User: The target is the putative ABC transporter ATP-binding protein YxlF, from the Terrabacteria group.

Target sequence: MHDSLVLDRVTRHYKQVRALDALSMTVGGGELFGFVGGNGAGKTTAMRIVLGVLAADSGTVYWRGRPLDLAARRRIGYMPEERGLYPKMGAREQLVHFARLHGVDPAGARRRADHWLERFGLADRARDEVANLSLGNQQRVQLAAALVHDPVLLVLDEPFSGLDPAAVDEMSAVLRERAAEGAPVLFSSHHLELVERLCDRIGIIKEGALVAEGTVEELRSGGPRRYAVRVEPGEAQGNWVERVPGARAVGDDQGAVIVELPGGTDDQDLLRAALAAGPVRSFTPHLPRLAELYRETVEPVRGGSAADTADAAPAAERSAV

Starting minibinder: MMTKKEIEKAAVRLLDKLEAAGDKEGLDELWQIFLMLRAPGDDEISPDEVRRHIRKLIEKVEG

In silico complex, binder last:
Amino acid sequence: MHDSLVLDRVTRHYKQVRALDALSMTVGGGELFGFVGGNGAGKTTAMRIVLGVLAADSGTVYWRGRPLDLAARRRIGYMPEERGLYPKMGAREQLVHFARLHGVDPAGARRRADHWLERFGLADRARDEVANLSLGNQQRVQLAAALVHDPVLLVLDEPFSGLDPAAVDEMSAVLRERAAEGAPVLFSSHHLELVERLCDRIGIIKEGALVAEGTVEELRSGGPRRYAVRVEPGEAQGNWVERVPGARAVGDDQGAVIVELPGGTDDQDLLRAALAAGPVRSFTPHLPRLAELYRETVEPVRGGSAADTADAAPAAERSAV
Amino acid sequence: MMTKKEIEKAAVRLLDKLEAAGDKEGLDELWQIFLMLRAPGDDEISPDEVRRHIRKLIEKVEG
Repeated sequence: MHDSLVLDRVTRHYKQVRALDALSMTVGGGELFGFVGGNGAGKTTAMRIVLGVLAADSGTVYWRGRPLDLAARRRIGYMPEERGLYPKMGAREQLVHFARLHGVDPAGARRRADHWLERFGLADRARDEVANLSLGNQQRVQLAAALVHDPVLLVLDEPFSGLDPAAVDEMSAVLRERAAEGAPVLFSSHHLELVERLCDRIGIIKEGALVAEGTVEELRSGGPRRYAVRVEPGEAQGNWVERVPGARAVGDDQGAVIVELPGGTDDQDLLRAALAAGPVRSFTPHLPRLAELYRETVEPVRGGSAADTADAAPAAERSAV
Repeated sequence: MMTKKEIEKAAVRLLDKLEAAGDKEGLDELWQIFLMLRAPGDDEISPDEVRRHIRKLIEKVEG
């Protein structure tokens, strides 16, 4: 906990838009924290305030229990979503430049640049201008630029956007290495399946406020017990779920009934009722995916008209307001 | 008015000079200019503001 990044009731307005609304969250040392939300939810605004390029209207950002100051901000490894590199500078020259900018001596800067280029398999492209690299290789150089000064805290804006699975695995392994050394790692993402796979904890942000937070396990396991049950009954096996007191059919998944059990009910009672109704073709715990939980939390009226879903407004967060 | 390419060249030149002079305060100022150029979704950073900062630093360092 001493190596924690803490946002404490951070608020930011732009004209009539509340970009952040008393946002409170903690990214612990050694923790991969996924910051999830749509465009305009407040993710970029929060990151800008952590970096000190945008002032909060109220609230405080703490690092290691103290208000975050310039000296600490220089120890942040930062990867912007776009425009983080000089496109006409060679990859190695650029990494050396960023290391020196953070106060690394010239010999150390060269060693660190060479290390990260080798780590990402780019040693034979070290002299290439960044603009001439593939998108995936540009993202590798961008992450290297965030790491070259050996930061104590990482803030990464959409670091995996547009990458193939192999590049995601490589870059996420590097992030896990930094976390294993004690660094908090905060990254934003729209890709819920990726966040589910990679993160220790997540925060879901909507309209500038944190609407859910927890470990991926807590969020996926925190609801009532549910089972996906496929029965192939004859015509006489109708409402078999009703035979289990308190059980409810709450959905359907690929021909399986999703059954919710009340607390304390033995899942064997459900299985016996299903078997009495007909041949059971599957009986499995139904653990919701993070994407399902996101929809239930952010879009509770999803079954509404197309007009309700079509009002996905332009994001206040994307505004340079 | 300085273009983005001119700002980048100036930043490299200033880094060399500030480092050689051991000017810690100047290096901090250059770092802040760099952060302004590289902030997430940098539409909020006024080009004129960045130009003013880097011109002041050039005058301080190079006369």

All structures and binding outcomes here are computed predictions, not measurements.

Binder D28, in helix 2, forms a salt bridge with target R74. Is the D28P mutant going to bind worse?

Advisor: Yes, it is predicted to be far worse, so the starting design remains the template. No reliable pose emerges. Proline removes the charge and probably distorts the helix too.

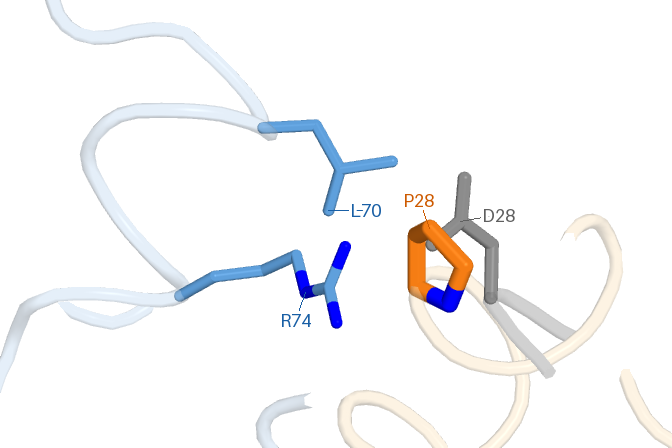
D28P beside target L70 and R74, with the old side chain gray, the new one orange and target residues blue. These views use one predicted model apiece and draw its polar contacts as dashes; some don't hold up in repeat predictions, and the text doesn't count them.

User: Binder loop residue E44 only grazes target L54. Is E44K an improvement over the template?

Advisor: No, its predicted binding is on par, and the template stays. Lysine rests against target Y14, apparently adding little.

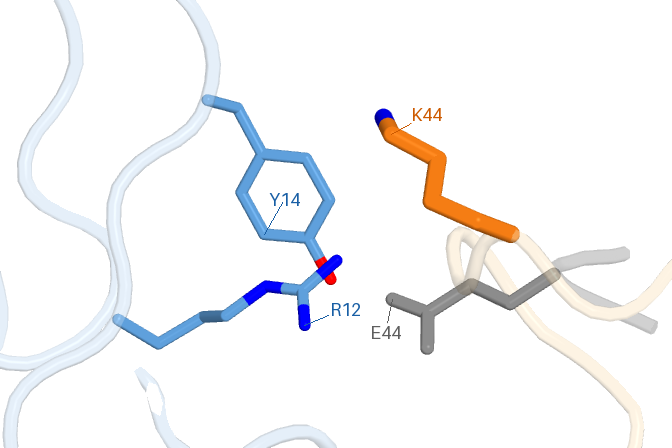
E44K near target R12 and Y14, with the old binder overlaid on the new pose.

User: Binder L15, in helix 1, lies against target H97, R100 and L101. How does binding shift, if at all, with L15K?

Advisor: Predicted binding shifts sharply downward, so L15 stays. The mutant has no convincing pose, probably because lysine puts a charge where a nonpolar side chain fits.

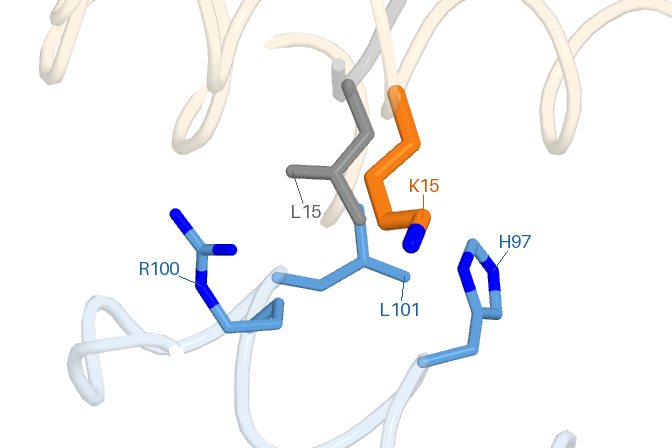
L15K beside target H97, R100 and L101.

User: Binder W31, in helix 2, contacts target L70, R73, R74 and L101, and both touches and hydrogen-bonds to H102. Say we engineer in W31F. Gain, loss, or no real change?

Advisor: A large predicted gain, making this the template. F31 keeps those contacts except for L101 and the hydrogen bond. Binder F34 now reaches target H102 and binder R38 meets target Y78, while binder L35 leaves target V53. The smaller ring may let the helix settle more snugly.

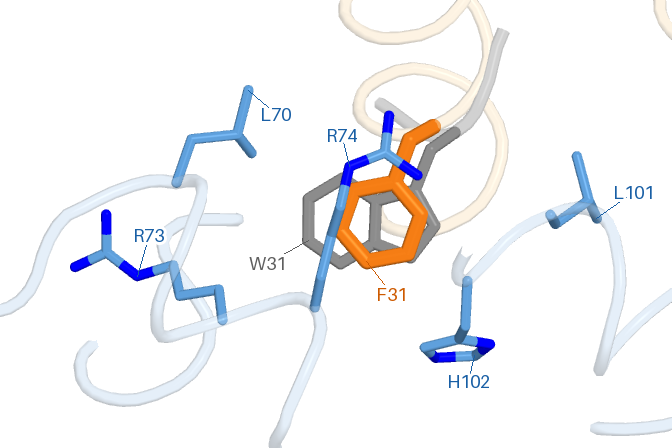
W31F among target L70, R73, R74, L101 and H102.

User: In this template, binder K5 in helix 1 brushes target K88, and binder loop residue P40 sits against target R83. Does K5E/P40A compromise recognition?

Advisor: No, modelled recognition improves, and both substitutions join the template. E5 still only brushes K88, and A40 grazes target R48. Binder M36 and A39 gain contacts with target V53 and Y78 respectively, and binder R38 hydrogen-bonds to target Q142. Charge attraction to K88 or a freer loop could help, but neither substitution is tested alone.

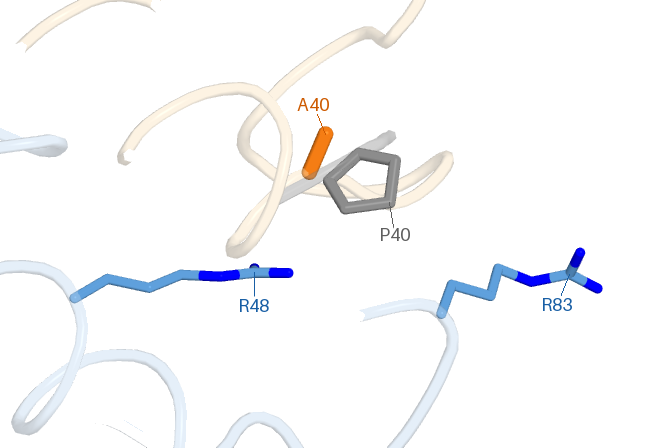
P40A near target R48 and R83.

User: Binder L30, in helix 2, contacts target L101. Binder E44 now touches target Y14, T45 and L54, with a hydrogen bond to T45 and a salt bridge to R48. Will L30V/E44V bind worse?

Advisor: Yes, the prediction is worse, so the template stands. V30 hardly reaches L101, and V44 lies against R48 and L54. The pose shifts, with helix 1 gaining some contacts while binder L15, M36 and D43 lose others. Shortening residue 30, losing the polar bonds at 44, or both could be responsible.

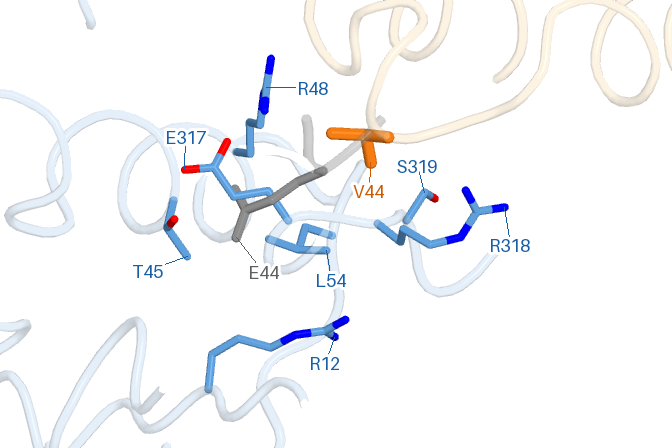
E44V with nearby target residues, including R12, T45, R48 and L54.

User: Binder R38, in helix 2, leans on target Y78 and hydrogen-bonds to Q142 and the backbones of Y78 and G84. Is R38M/E44S, which also replaces that loop glutamate, an improvement?

Advisor: No, it is computed to be on par and is not kept. M38 fits against target Y78, P80 and G84, while S44 just skims target L54. Binder D43 loses its bonds to target Y14 and R48. New nonpolar contact may offset the lost polar bonds.

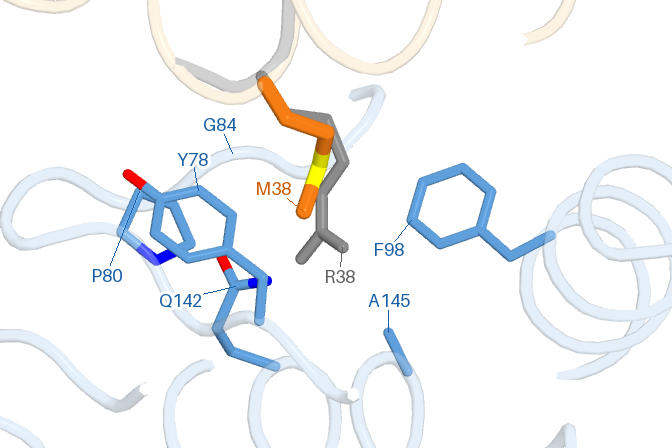
R38M among target Y78, P80, G84, F98, Q142 and A145.

User: Binder K4, in helix 1, rests on target P87. Does binding shift with K4R?

Advisor: It shows no real predicted shift, so K4 stays. Arginine hydrogen-bonds to the backbone of target R83, seemingly an even trade.

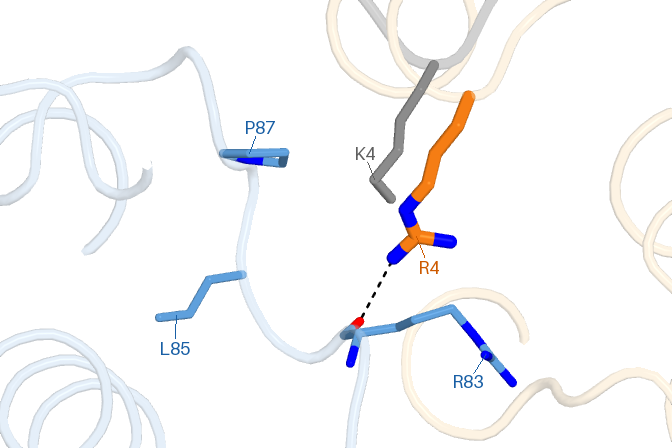
K4R near target R83, L85 and P87.

User: Binder A11, in helix 1, scarcely reaches target Y86 and H97, while binder F31 nestles among target L70, R73, R74 and H102. With A11M/F31Q, is it gain, loss, or no real change?

Advisor: A large predicted loss, and neither is kept. M11 only skims target Y86, H97 and L101. Q31 touches and hydrogen-bonds to R74 but gives up the ring's other partners, and binder L27 loses its backbone bond to R74. Losing the ring is the likelier cause, though the pair doesn't isolate it.

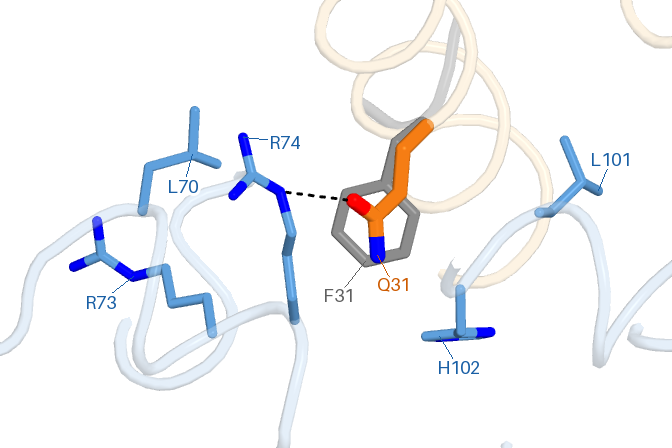
F31Q among target L70, R73, R74, L101 and H102.

User: In the binder loop, E44 engages target Y14, T45, R48 and L54, and I45 contacts target R48 and V53. Does E44D/I45L compromise recognition?

Advisor: No, predicted recognition is essentially unaffected, and the template stays. D44 retains Y14, L54 and the R48 salt bridge, while L45 retains V53. These conservative substitutions probably preserve enough of the loop's chemistry.

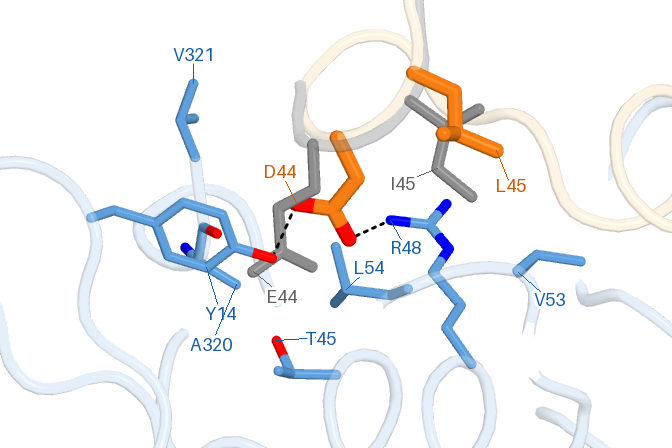
E44D/I45L with nearby target residues, including Y14, T45, R48, V53 and L54.

User: Binder Q32, in helix 2, lies against target L70. Is Q32K going to bind worse?

Advisor: No, it is expected to bind about equally, so Q32 remains. Lysine also lies against L70, suggesting that either side chain's carbon stem serves.

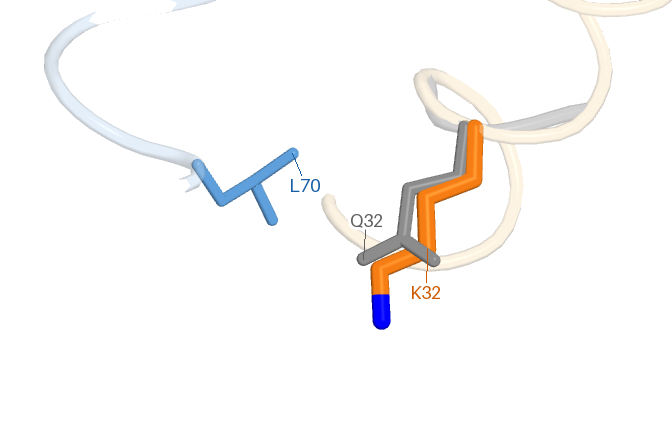
Q32K beside target L70.

User: Binder A39, in helix 2, touches target Y78 and makes a backbone hydrogen bond with target R48. Does A39R improve on the template?

Advisor: No, it is a predicted step backward, and A39 stays. Arginine contacts target V53 and hydrogen-bonds to its backbone, but binder M36, R38 and D43 lose their respective links to target V53, Q142 and Y14. Its bulk probably displaces its neighbours.

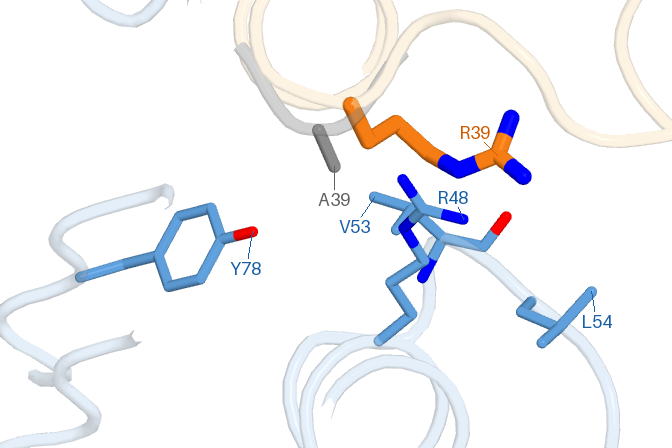
A39R among target R48, V53, L54 and Y78.

User: Binder A11 still only brushes target Y86 and H97. Which way, if any, does binding shift with A11K?

Advisor: Modelled binding hardly shifts, so the template is unchanged. Lysine finds no lasting target contact and may point toward solvent.

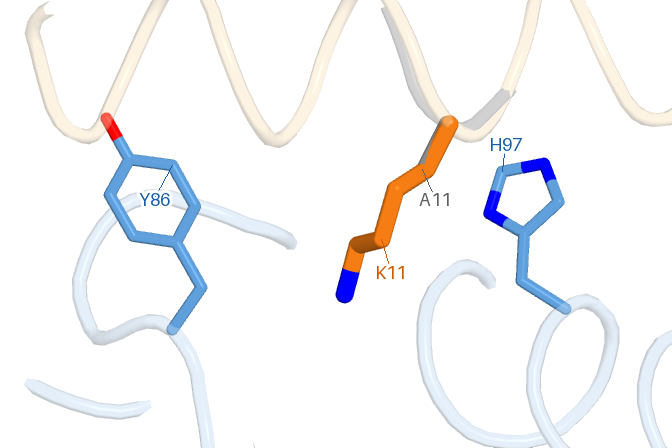
A11K near target Y86 and H97.

User: Say we replace that same lightly touching alanine through A11I. Gain, loss, or no real change?

Advisor: A predicted gain, and it is kept. I11 and binder F31 both now press against target L101, although binder L15 leaves target H97. Branched, nonpolar isoleucine seems to fill a space that alanine cannot reach and that flexible methionine and lysine do not hold.

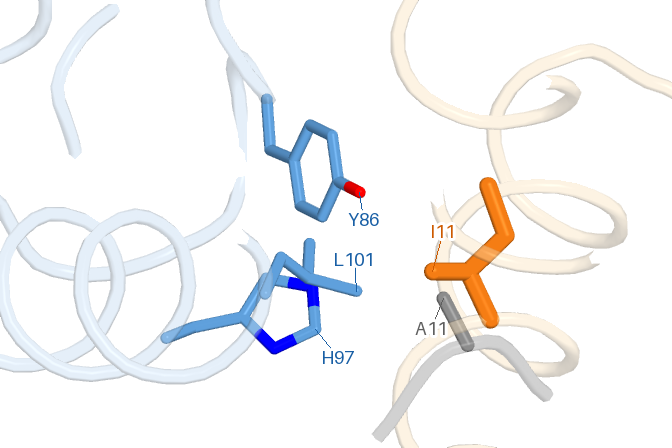
A11I beside target Y86, H97 and L101.

User: Which design is best overall?

Advisor: K5E/A11I/W31F/P40A, which has a confidently modelled interface and is predicted to bind far better than the start.

Its sequence: MMTKEEIEKAIVRLLDKLEAAGDKEGLDELFQIFLMLRAAGDDEISPDEVRRHIRKLIEKVEG

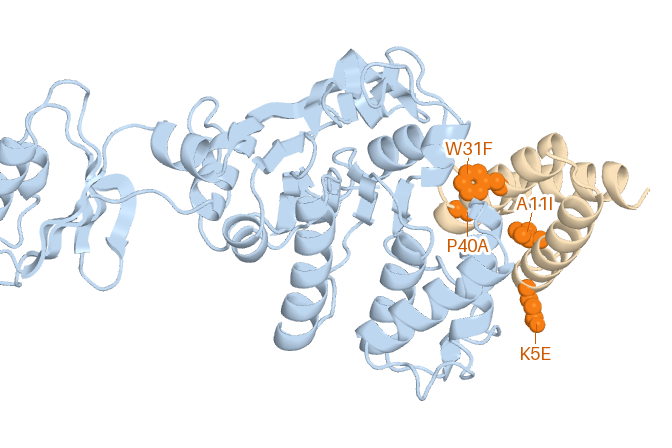
The final complex, with the target pale blue, the binder pale orange and side chains that differ from the start as orange spheres.

User: What does this target want from a binder?

Advisor: The predictions favor a nonpolar core around target L101, built from binder I11, L15, L30, F31 and F34. Phenylalanine suits position 31 much better than tryptophan, and isoleucine does best of the residues tried at 11.

Around that core, acidic binder residues meet basic target ones: E5 with K88, D16 and E19 with R100, D28 with R74, and D43 and E44 with R48. Not every bridge appears essential, since position 44 tolerates several replacements. Positions 4, 32, 38 and 45 also show some latitude.

The predictions favor keeping 39 small, and avoiding proline at 28 and lysine at 15. With less certainty, because those substitutions come in pairs, they also favor avoiding a polar residue at 31 or a shorter one at 30.